A methionine on one helix of the target, followed directly in the chain by a glutamate, marks the centre of the site described here. Greasy and charged side chains sit next to each other on this surface, so a binder has to satisfy both. The target is the co-chaperone DjlA N-terminal domain-containing protein from Ereboglobus, and the binder is an 87-residue minibinder built of helices. Structures and outcomes alike were computed, not measured: they are what a structure prediction model expects, and real binding may differ.

Target sequence: MPSILQKLIFQKDKTASDGLTQPEREAIVDALHYCMYADSSIALAETKVIADWNETLDWDPNHPFSTYEPRSIAAARQALESMEARMEFILSIVRRMGSEKSSDTLLRLCRKLADSDGKRSDGEWAFIEALSNALATAKK

Starting binder sequence: VSEEFQRAANELIRRLMRRYPEFRRRYRRLLRHMGLGHGDDDDDDAVYNFASSRGFSVLVLMYAFFKENGLLERYRREFRRLQRLYQ

Predicted starting complex, target first:
């Protein structure tokens, strides 16, 4: 059965991933992992969906997703457990988003994932709001 | 987020905004949009009424501000007090 994350990714209608840099792709994956693991009921099935999604993108062959994925999950889990780690995690994502277009893609995907099961986690939406506000201050 | 954490976060934000007024000036529009930027005569009261999600957004902005200005260790010291109050 397709997972919630897999359905969310396939429902993306504009493949805005075109024109992304590799740091931007990695930052988006980081944010999606945070949102995914913030609700413990969505655990491991969604990891495969993110991996499959990245294989359809122009992912850097010199930095394979299988190598990046465990670091991304570990960073997201640390951010869930420590508020300082969470703040640094958000700022690290913001620094890698190089355009308004890529920032809009990031936020759209996070909001879609947060809405996908019909439940709103206050933690996920606080993360998304903080990310949105930090991105706004990084733009002129 | 618990009421206790919200009150502690409000105290941290109020203390740092009082000590570093340039933070409020830099982010005035965004803070006002979040409902945190009123109270012209007494900035302390303006911070008391934010929602928990907006409080976290302000904590992130303060972290970035203090890191940018080489004051991150001071922020960490104040933040550790917040964590102790929460436990």
């Amino acid at each position: 059965m397709p997972s919630i994350l897999q359905k969310l990714i396939f429902q993306k209608d504009k493949t805005a991933s075109d024109g992304l840099t590799q740091p931007e792709r990695e930052a988006i994956v980081d944010a999606l992992h945070y949102c995914m693991y913030a609700d413990s009921s969505i655990a491991l099935a969604e990891t495969k969906v993110i991996a499959d999604w990245n294989e359809t993108l122009d992912w850097d062959p010199n930095h394979p997703f299988s190598t990046y994925e465990p670091r991304s999950i570990a960073a997201a889990r640390q951010a869930l457990e420590s508020m300082e780690a969470r703040m640094e995690f958000i700022l690290s994502i913001v620094r890698r988003m190089g355009s308004e277009k890529s920032s809009d893609t990031l936020l759209r995907l996070c909001r879609k994932l947060a809405d996908s099961d019909g439940k709103r986690s206050d933690g996920e939406w606080a993360f998304i709001e903080a990310l949105s506000n930090a991105l706004a201050t990084a733009k002129k | 987020v618990s009421e206790e954490f919200q009150r502690a976060a409000n105290e941290l934000i109020r203390r740092l905004m009082r000590r570093y007024p340039e933070f409020r000036r830099r982010y005035r529009r965004l803070l006002r949009h979040m409902g945190l930027g009123h109270g012209d005569d007494d900035d302390d009261d303006a911070v008391y009424n934010f929602a928990s999600s907006r409080g976290f957004s302000v904590l992130v902005l303060m972290y970035a501000f203090f890191k940018e200005n080489g004051l991150l260790e001071r922020y960490r010291r104040e933040f550790r007090r917040l964590q102790r109050l929460y436990q």

The methionine is Met87 of the target. Around it on the same helix lie Met83, Glu84, Arg86, Glu88, Ile90 and Leu91. A second helical stretch supplies Ala126, Glu129, Ala130, Ser132, Asn133, Ala136 and Thr137, and ends in a loop with Ala138 and Lys139.

In the starting model, helix 3 of the binder lay across both regions. Its Phe56 and Val60 covered the greasy residues, Tyr63 hydrogen-bonded to Glu84 and Glu88, Lys67 formed a salt bridge with Glu88, and Ser53 and Ser57 met the second stretch. Phe5 (helix 1), Tyr27 and Leu30 (helix 2), and Arg76 and Phe79 (helix 4) added contacts at the edges. Each round tested one substitution on the current lead, which was at first this starting design.

## Round 1: Phe79→Tyr

Following Phe79→Tyr, predicted binding to the target was reduced. The starting design therefore remained the current lead. Phe79, on helix 4 of the binder, had packed against Met83 and Met87 of the target. Tyr79 kept Met83 but lost Met87. The added hydroxyl may have brought polarity towards a greasy patch without finding a partner there.

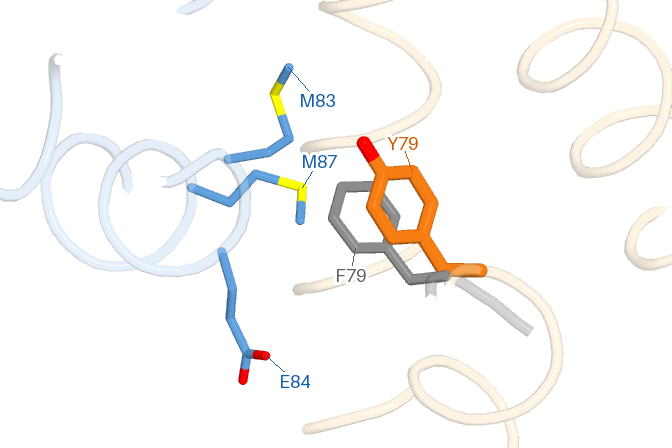
Close-up of Phe79→Tyr, with the old side chain in gray, the new one in orange, and target residues Met83, Glu84 and Met87 in blue. Dashes in these pictures mark polar contacts in a single prediction; the text counts only contacts that most of the models share.

## Round 2: Leu72→Glu

The binder was changed by Leu72→Glu. What followed for predicted binding was severe impairment, and the lead did not change. Leu72, on helix 4, had no steady contact with the target, so no lost contact accounts for the drop. The model could not place the variant reliably on the target. Leu72 may instead have supported the binder's own helix packing, where a negative charge would be poorly tolerated.

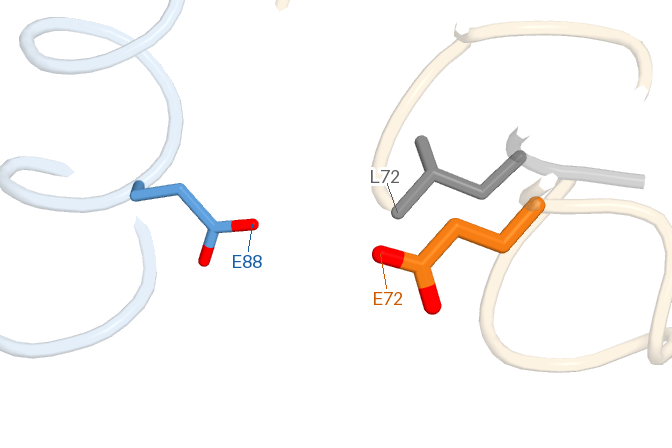
Close-up of Leu72→Glu, with target residue Glu88.

## Round 3: Leu59→Lys

With Leu59→Lys adopted, the target was predicted to be held far more weakly, so the starting design was kept. Leu59, on helix 3, had only grazed Met87 of the target. With lysine in its place, no dependable placement emerged. The small original contact suggests that this leucine mattered mainly inside the binder, where a charged side chain would fit badly.

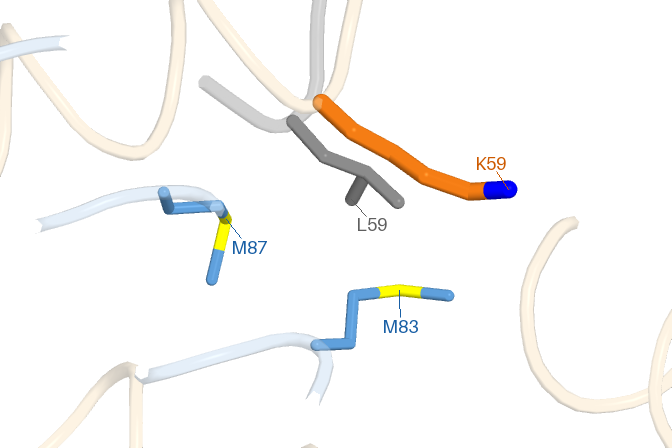
Close-up of Leu59→Lys, the variant laid onto the earlier design's pose, with target residues Met83 and Met87.

## Round 4: Ser57→Gly

Model output for Ser57→Gly: strongly impaired predicted binding to the target. The lead stayed as it was. Ser57, in the middle of helix 3, had hydrogen-bonded to Asn133 and to the backbone of Ala130, and had packed against both residues. Glycine has no side chain with which to do any of this, and the variant had no trustworthy pose. The loss of that small polar group is the likeliest reason.

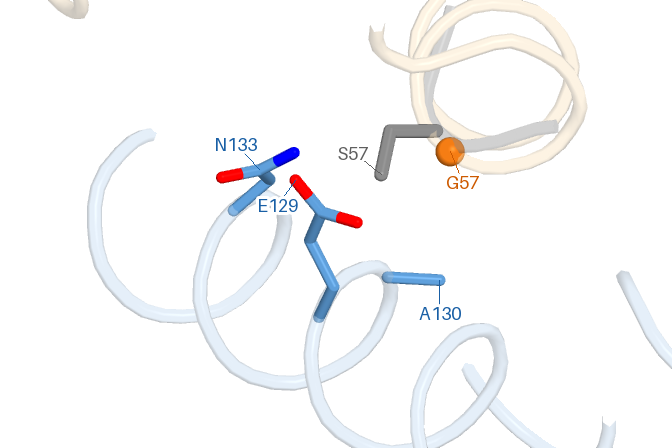
Close-up of Ser57→Gly, with target residues Glu129, Ala130 and Asn133.

## Round 5: Tyr63→Arg

In the Tyr63→Arg variant, predicted recognition of the target was much poorer, and the substitution was not carried forward. Tyr63, on helix 3, had hydrogen-bonded to Glu84 and Glu88 while packing against both glutamates, Met87 and Leu91. Arginine carries a charge that should suit the glutamates, yet the model found no settled pose for it. A plausible reading is that the aromatic ring was needed for the greasy neighbours, which charge alone could not satisfy.

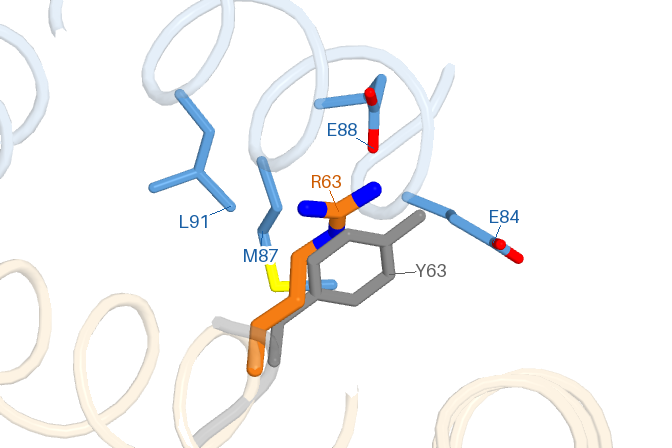
Close-up of Tyr63→Arg, the variant laid onto the earlier design's pose, with target residues Glu84, Met87, Glu88 and Leu91.

## Round 6: Phe79→Arg

Following Phe79→Arg, predicted binding to the target was essentially unaltered, and the lead was left in place. Arg79 gave up the packing on Met83 and Met87 and formed a salt bridge with Glu84 of the target. Elsewhere, the binder's Arg26 reached Lys139 and the backbone of Thr137, and Arg29 reached the backbone of Ala136. Against this, Phe5 lost Met83, Tyr27 lost Thr137 and Val60 lost Ile90. The new charge pairing probably helped to offset the lost greasy contact.

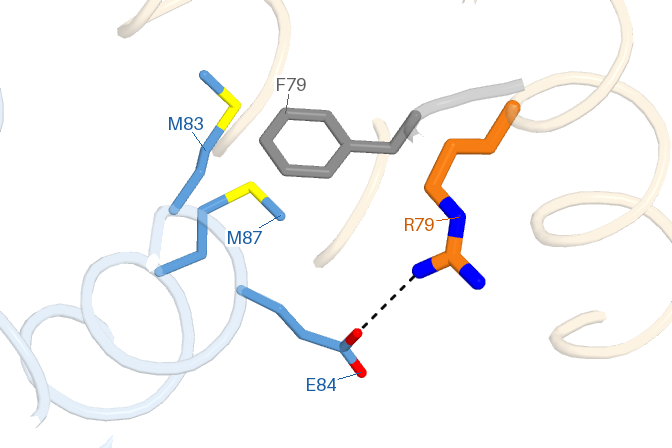
Close-up of Phe79→Arg, with target residues Met83, Glu84 and Met87.

## Round 7: Tyr27→Gly

The binder was changed by Tyr27→Gly. What followed for predicted binding was marked impairment, so the starting design still led. Tyr27, on helix 2, had packed against Thr137 of the target. Glycine removed that side chain, and the pose became unreliable. The missing contact may not be the whole cause, since round 6 lost it too without a comparable fall. Glycine also tends to loosen helices, which could have added to the damage.

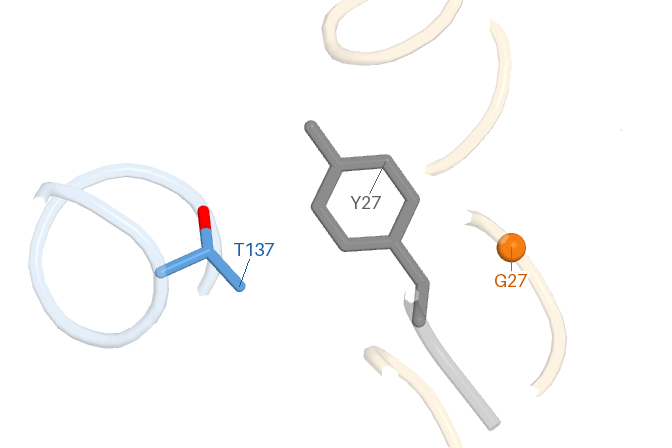
Close-up of Tyr27→Gly, with target residue Thr137.

## Round 8: Ser57→Lys

With Ser57→Lys adopted, the target was predicted to be held far more weakly, and the lead was unchanged. Lys57 did find partners: a salt bridge with Glu129 and packing against Glu129 and Asn133. It lost the hydrogen bonds that serine had made to Asn133 and the Ala130 backbone, however, and the whole binder shifted. Contacts from Phe5 to Met83 and from Tyr27 to Thr137 went, as did the hydrogen bond from Ser53 to Glu129. Lysine was probably too bulky for a position that had held a small side chain.

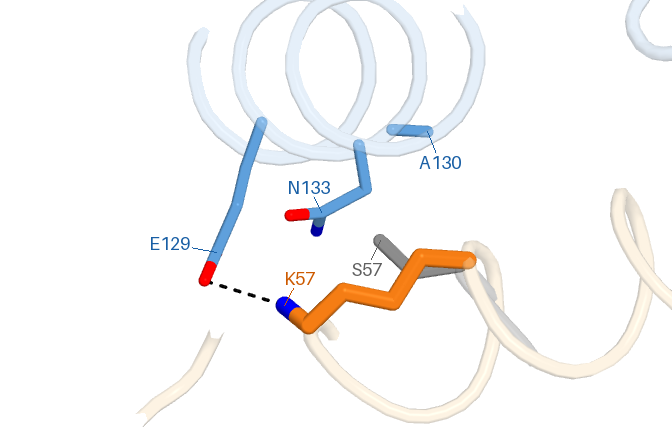
Close-up of Ser57→Lys, with target residues Glu129, Ala130 and Asn133.

## Round 9: Val60→Pro

Model output for Val60→Pro: strongly impaired predicted binding to the target. The lead was retained. Val60, on helix 3, had packed against Met87, Ile90 and Leu91. Pro60 made only slight contact with Met87 and Ala130, the pose moved, and the contacts of Phe5, Tyr27 and Ser53 listed in round 8 were lost here as well. Proline commonly disrupts a helix when placed within it, which would disturb far more than one side chain.

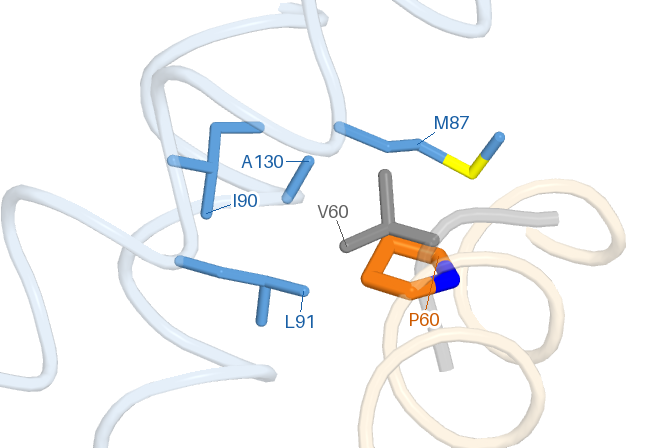
Close-up of Val60→Pro, with target residues Met87, Ile90, Leu91 and Ala130.

## Round 10: Phe5→Arg

In the Phe5→Arg variant, predicted recognition of the target was poorer, and the substitution was set aside. Phe5, on helix 1, had packed against Met83, whereas Arg5 held no steady contact. Arg54 gained a salt bridge with Glu129, but Tyr27 lost Thr137, Ser53 lost its hydrogen bond to Glu129, and Val60 lost Leu91. A charged side chain is a poor replacement for an aromatic one beside methionine, though the other changes may have contributed.

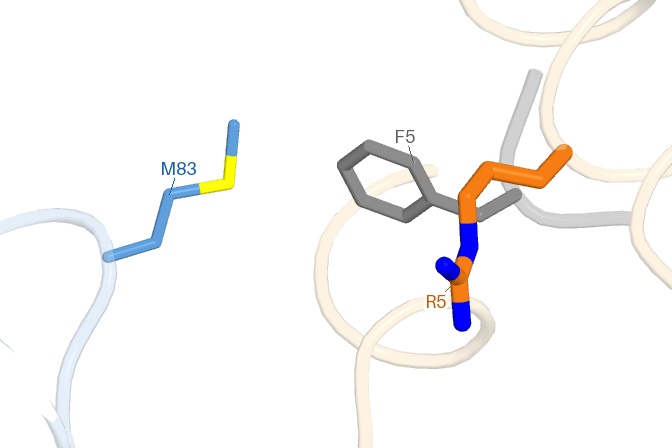
Close-up of Phe5→Arg, with target residue Met83.

## Round 11: Arg76→Thr

Following Arg76→Thr, predicted binding to the target was sharply reduced, so the lead stood. Arg76, on helix 4, had packed against Glu84 and formed a salt bridge with it. Thr76 came close to Glu84 only in passing, and the hydrogen bond from Tyr63 to the same glutamate disappeared. Threonine is short and uncharged, which probably left Glu84 poorly matched.

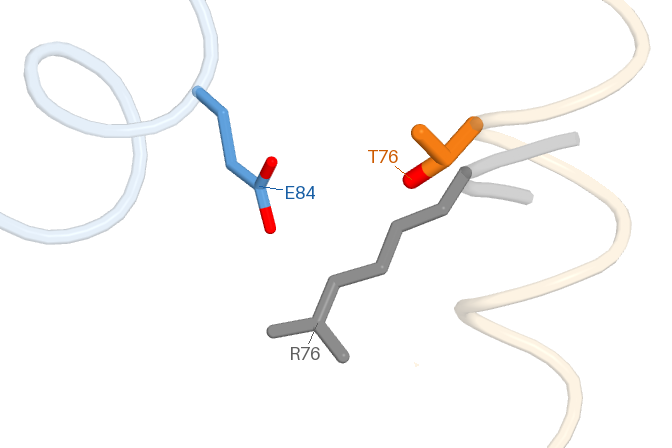
Close-up of Arg76→Thr, with target residue Glu84.

## Round 12: Met34→Gln

The binder was changed by Met34→Gln. What followed for predicted binding was little or no net effect, and the lead was not replaced. Met34, on helix 2, had touched Asn133 only lightly, while Gln34 hydrogen-bonded to it. Arg54 gained a salt bridge with Glu129, Ser57 packed against Glu129, and Leu61 against Asn133. In exchange, Tyr27 lost Thr137, Phe56 lost Met83 and Val60 lost Leu91. The polar gains and the lost packing may simply have balanced.

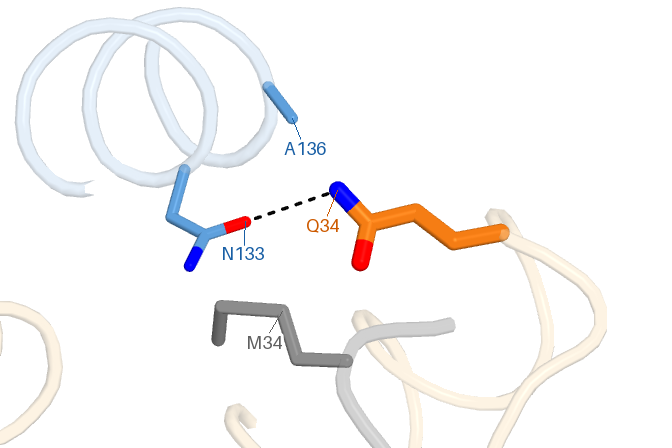
Close-up of Met34→Gln, the old binder laid onto the new pose, with target residues Asn133 and Ala136.

## Round 13: Phe79→Thr

With Phe79→Thr adopted, the target was predicted to be held about equally tightly, and the lead was unchanged. Thr79 had no steady contact, so the packing on Met83 and Met87 was gone. Phe5 also lost Met83, Tyr27 lost Thr137, and Ser53 lost its hydrogen bond to Glu129. Meanwhile Arg26 and Arg29 both hydrogen-bonded to the backbone of Thr137, and Arg29 packed against that residue. These new polar contacts may have made up for the losses.

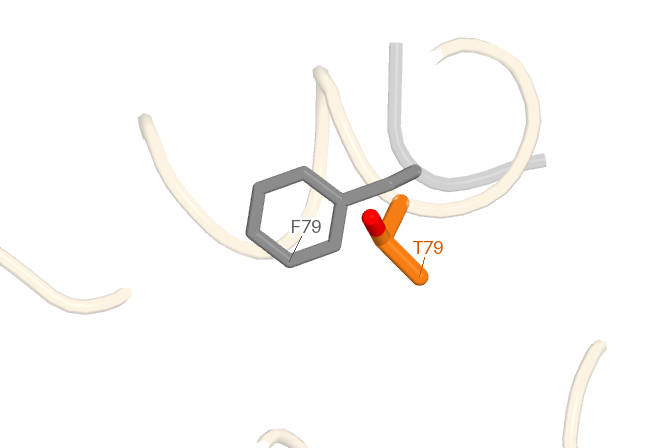
Close-up of Phe79→Thr, the old binder laid onto the new pose, with no target residue close enough to be drawn.

## Round 14: Met17→Arg

Model output for Met17→Arg: improved predicted binding to the target. This variant became the current lead. Position 17, on helix 1, had no steady target contact before or after. What changed lay elsewhere: Arg29 hydrogen-bonded to the backbone of Ala136 and Thr137 and packed against Thr137, while Tyr27 lost Thr137 and Arg76 lost its salt bridge with Glu84. The contacts do not show how residue 17 brought this about.

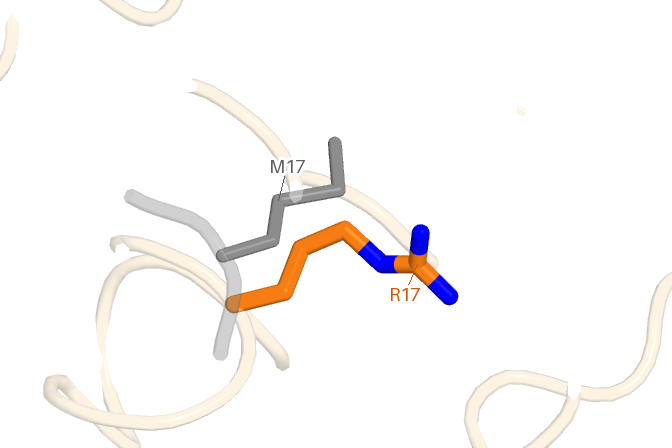
Close-up of Met17→Arg, the old binder laid onto the new pose, with no target residue close enough to be drawn.

## Round 15: Ser53→Asn

In the Ser53→Asn variant, made on the Met17→Arg lead, predicted recognition of the target was better, and it became the new lead. Ser53, on helix 3, had packed against Ala126 and Glu129 and hydrogen-bonded to Glu129. Asn53 kept the hydrogen bond and the contact with Ala126 but no longer packed on Glu129. Arg26 gained packing on Lys139. Asparagine is larger yet still polar, so it may simply have suited this spot a little better; the contacts give no firmer reason.

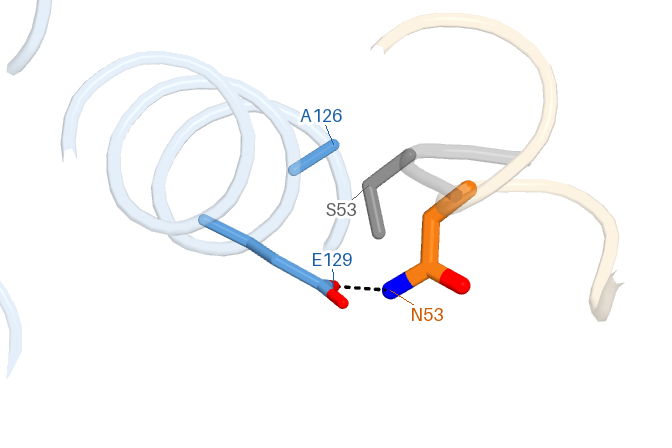
Close-up of Ser53→Asn, with target residues Ala126 and Glu129.

## Round 16: His33→Asn

Following His33→Asn, predicted binding to the target was strongly reduced, and the round 15 design remained the lead. His33, on helix 2, had hydrogen-bonded to Ser132 and packed against Asn133 and Ala136. Asn33 had no steady contact. The pose shifted, costing Arg26 its contacts with Thr137 and Lys139 and Arg29 its hydrogen bond to the Ala136 backbone. Phe5 regained Met83 and Tyr27 regained Thr137, but Lys67 came near the like-charged Arg95 of the target. Asparagine is smaller and lacks the ring, which probably left it unable to replace histidine.

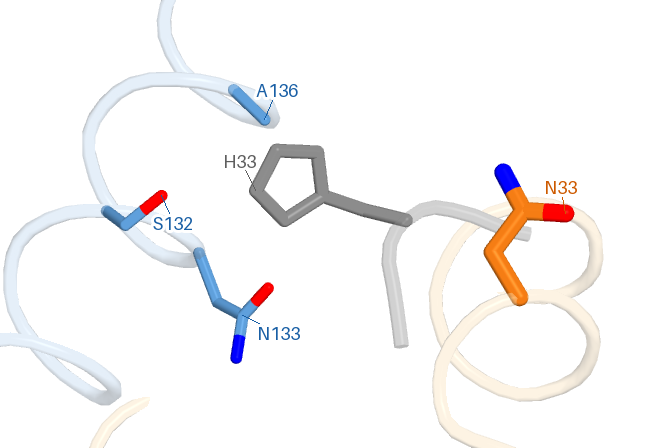
Close-up of His33→Asn, with target residues Ser132, Asn133 and Ala136.

## The final design

The best predicted design carried Met17→Arg and Ser53→Asn, and was predicted to bind better than the starting design.

Final binder sequence: VSEEFQRAANELIRRLRRRYPEFRRRYRRLLRHMGLGHGDDDDDDAVYNFASNRGFSVLVLMYAFFKENGLLERYRREFRRLQRLYQ

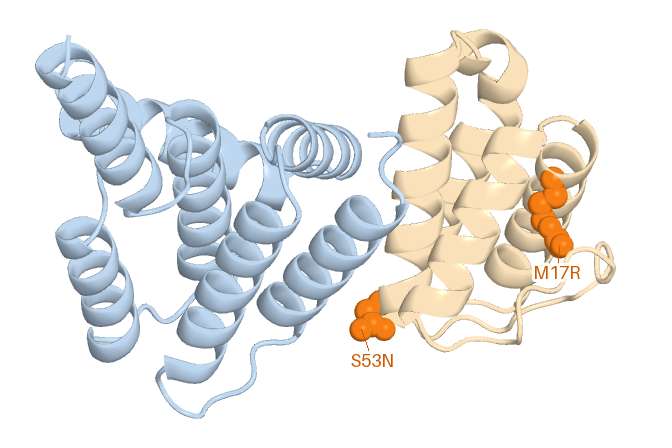
The whole final complex, with the target in pale blue, the binder in pale orange, and the side chains that differ from the start as orange spheres.

## What this target favors

The predictions favored a binder whose helix 3 spans both parts of the site. Around Met87, Ile90 and Leu91, greasy side chains such as Phe56 and Val60 fit well; proline at 60 was costly. Tyr63 combined a ring for Met87 and Leu91 with hydrogen bonds to Glu84 and Glu88, and arginine did not replace it. Lys67 supplied a matching charge for Glu88.

Near Ala130 and Asn133, position 57 favored a small polar side chain, since both glycine and lysine fared badly. Position 53 favored a polar residue facing Glu129, with asparagine ahead of serine. On helix 2, His33 appeared important beside Ser132 and Ala136, while Arg26 and Arg29 reached the backbone at the end of the second stretch in the final model.

The edges were less clear-cut. Position 79 tolerated arginine or threonine but not tyrosine. Arg76→Thr was harmful, yet the Met17→Arg lead did without the Arg76 salt bridge, so that pairing alone may not be decisive. Phe5 and Tyr27 were poor places for arginine and glycine respectively, although their own target contacts were absent from the final model. Charges at Leu59 and Leu72, which barely met the target or did not meet it at all, were best avoided. Met17→Arg showed that a residue away from the interface can also matter, for reasons the model leaves open.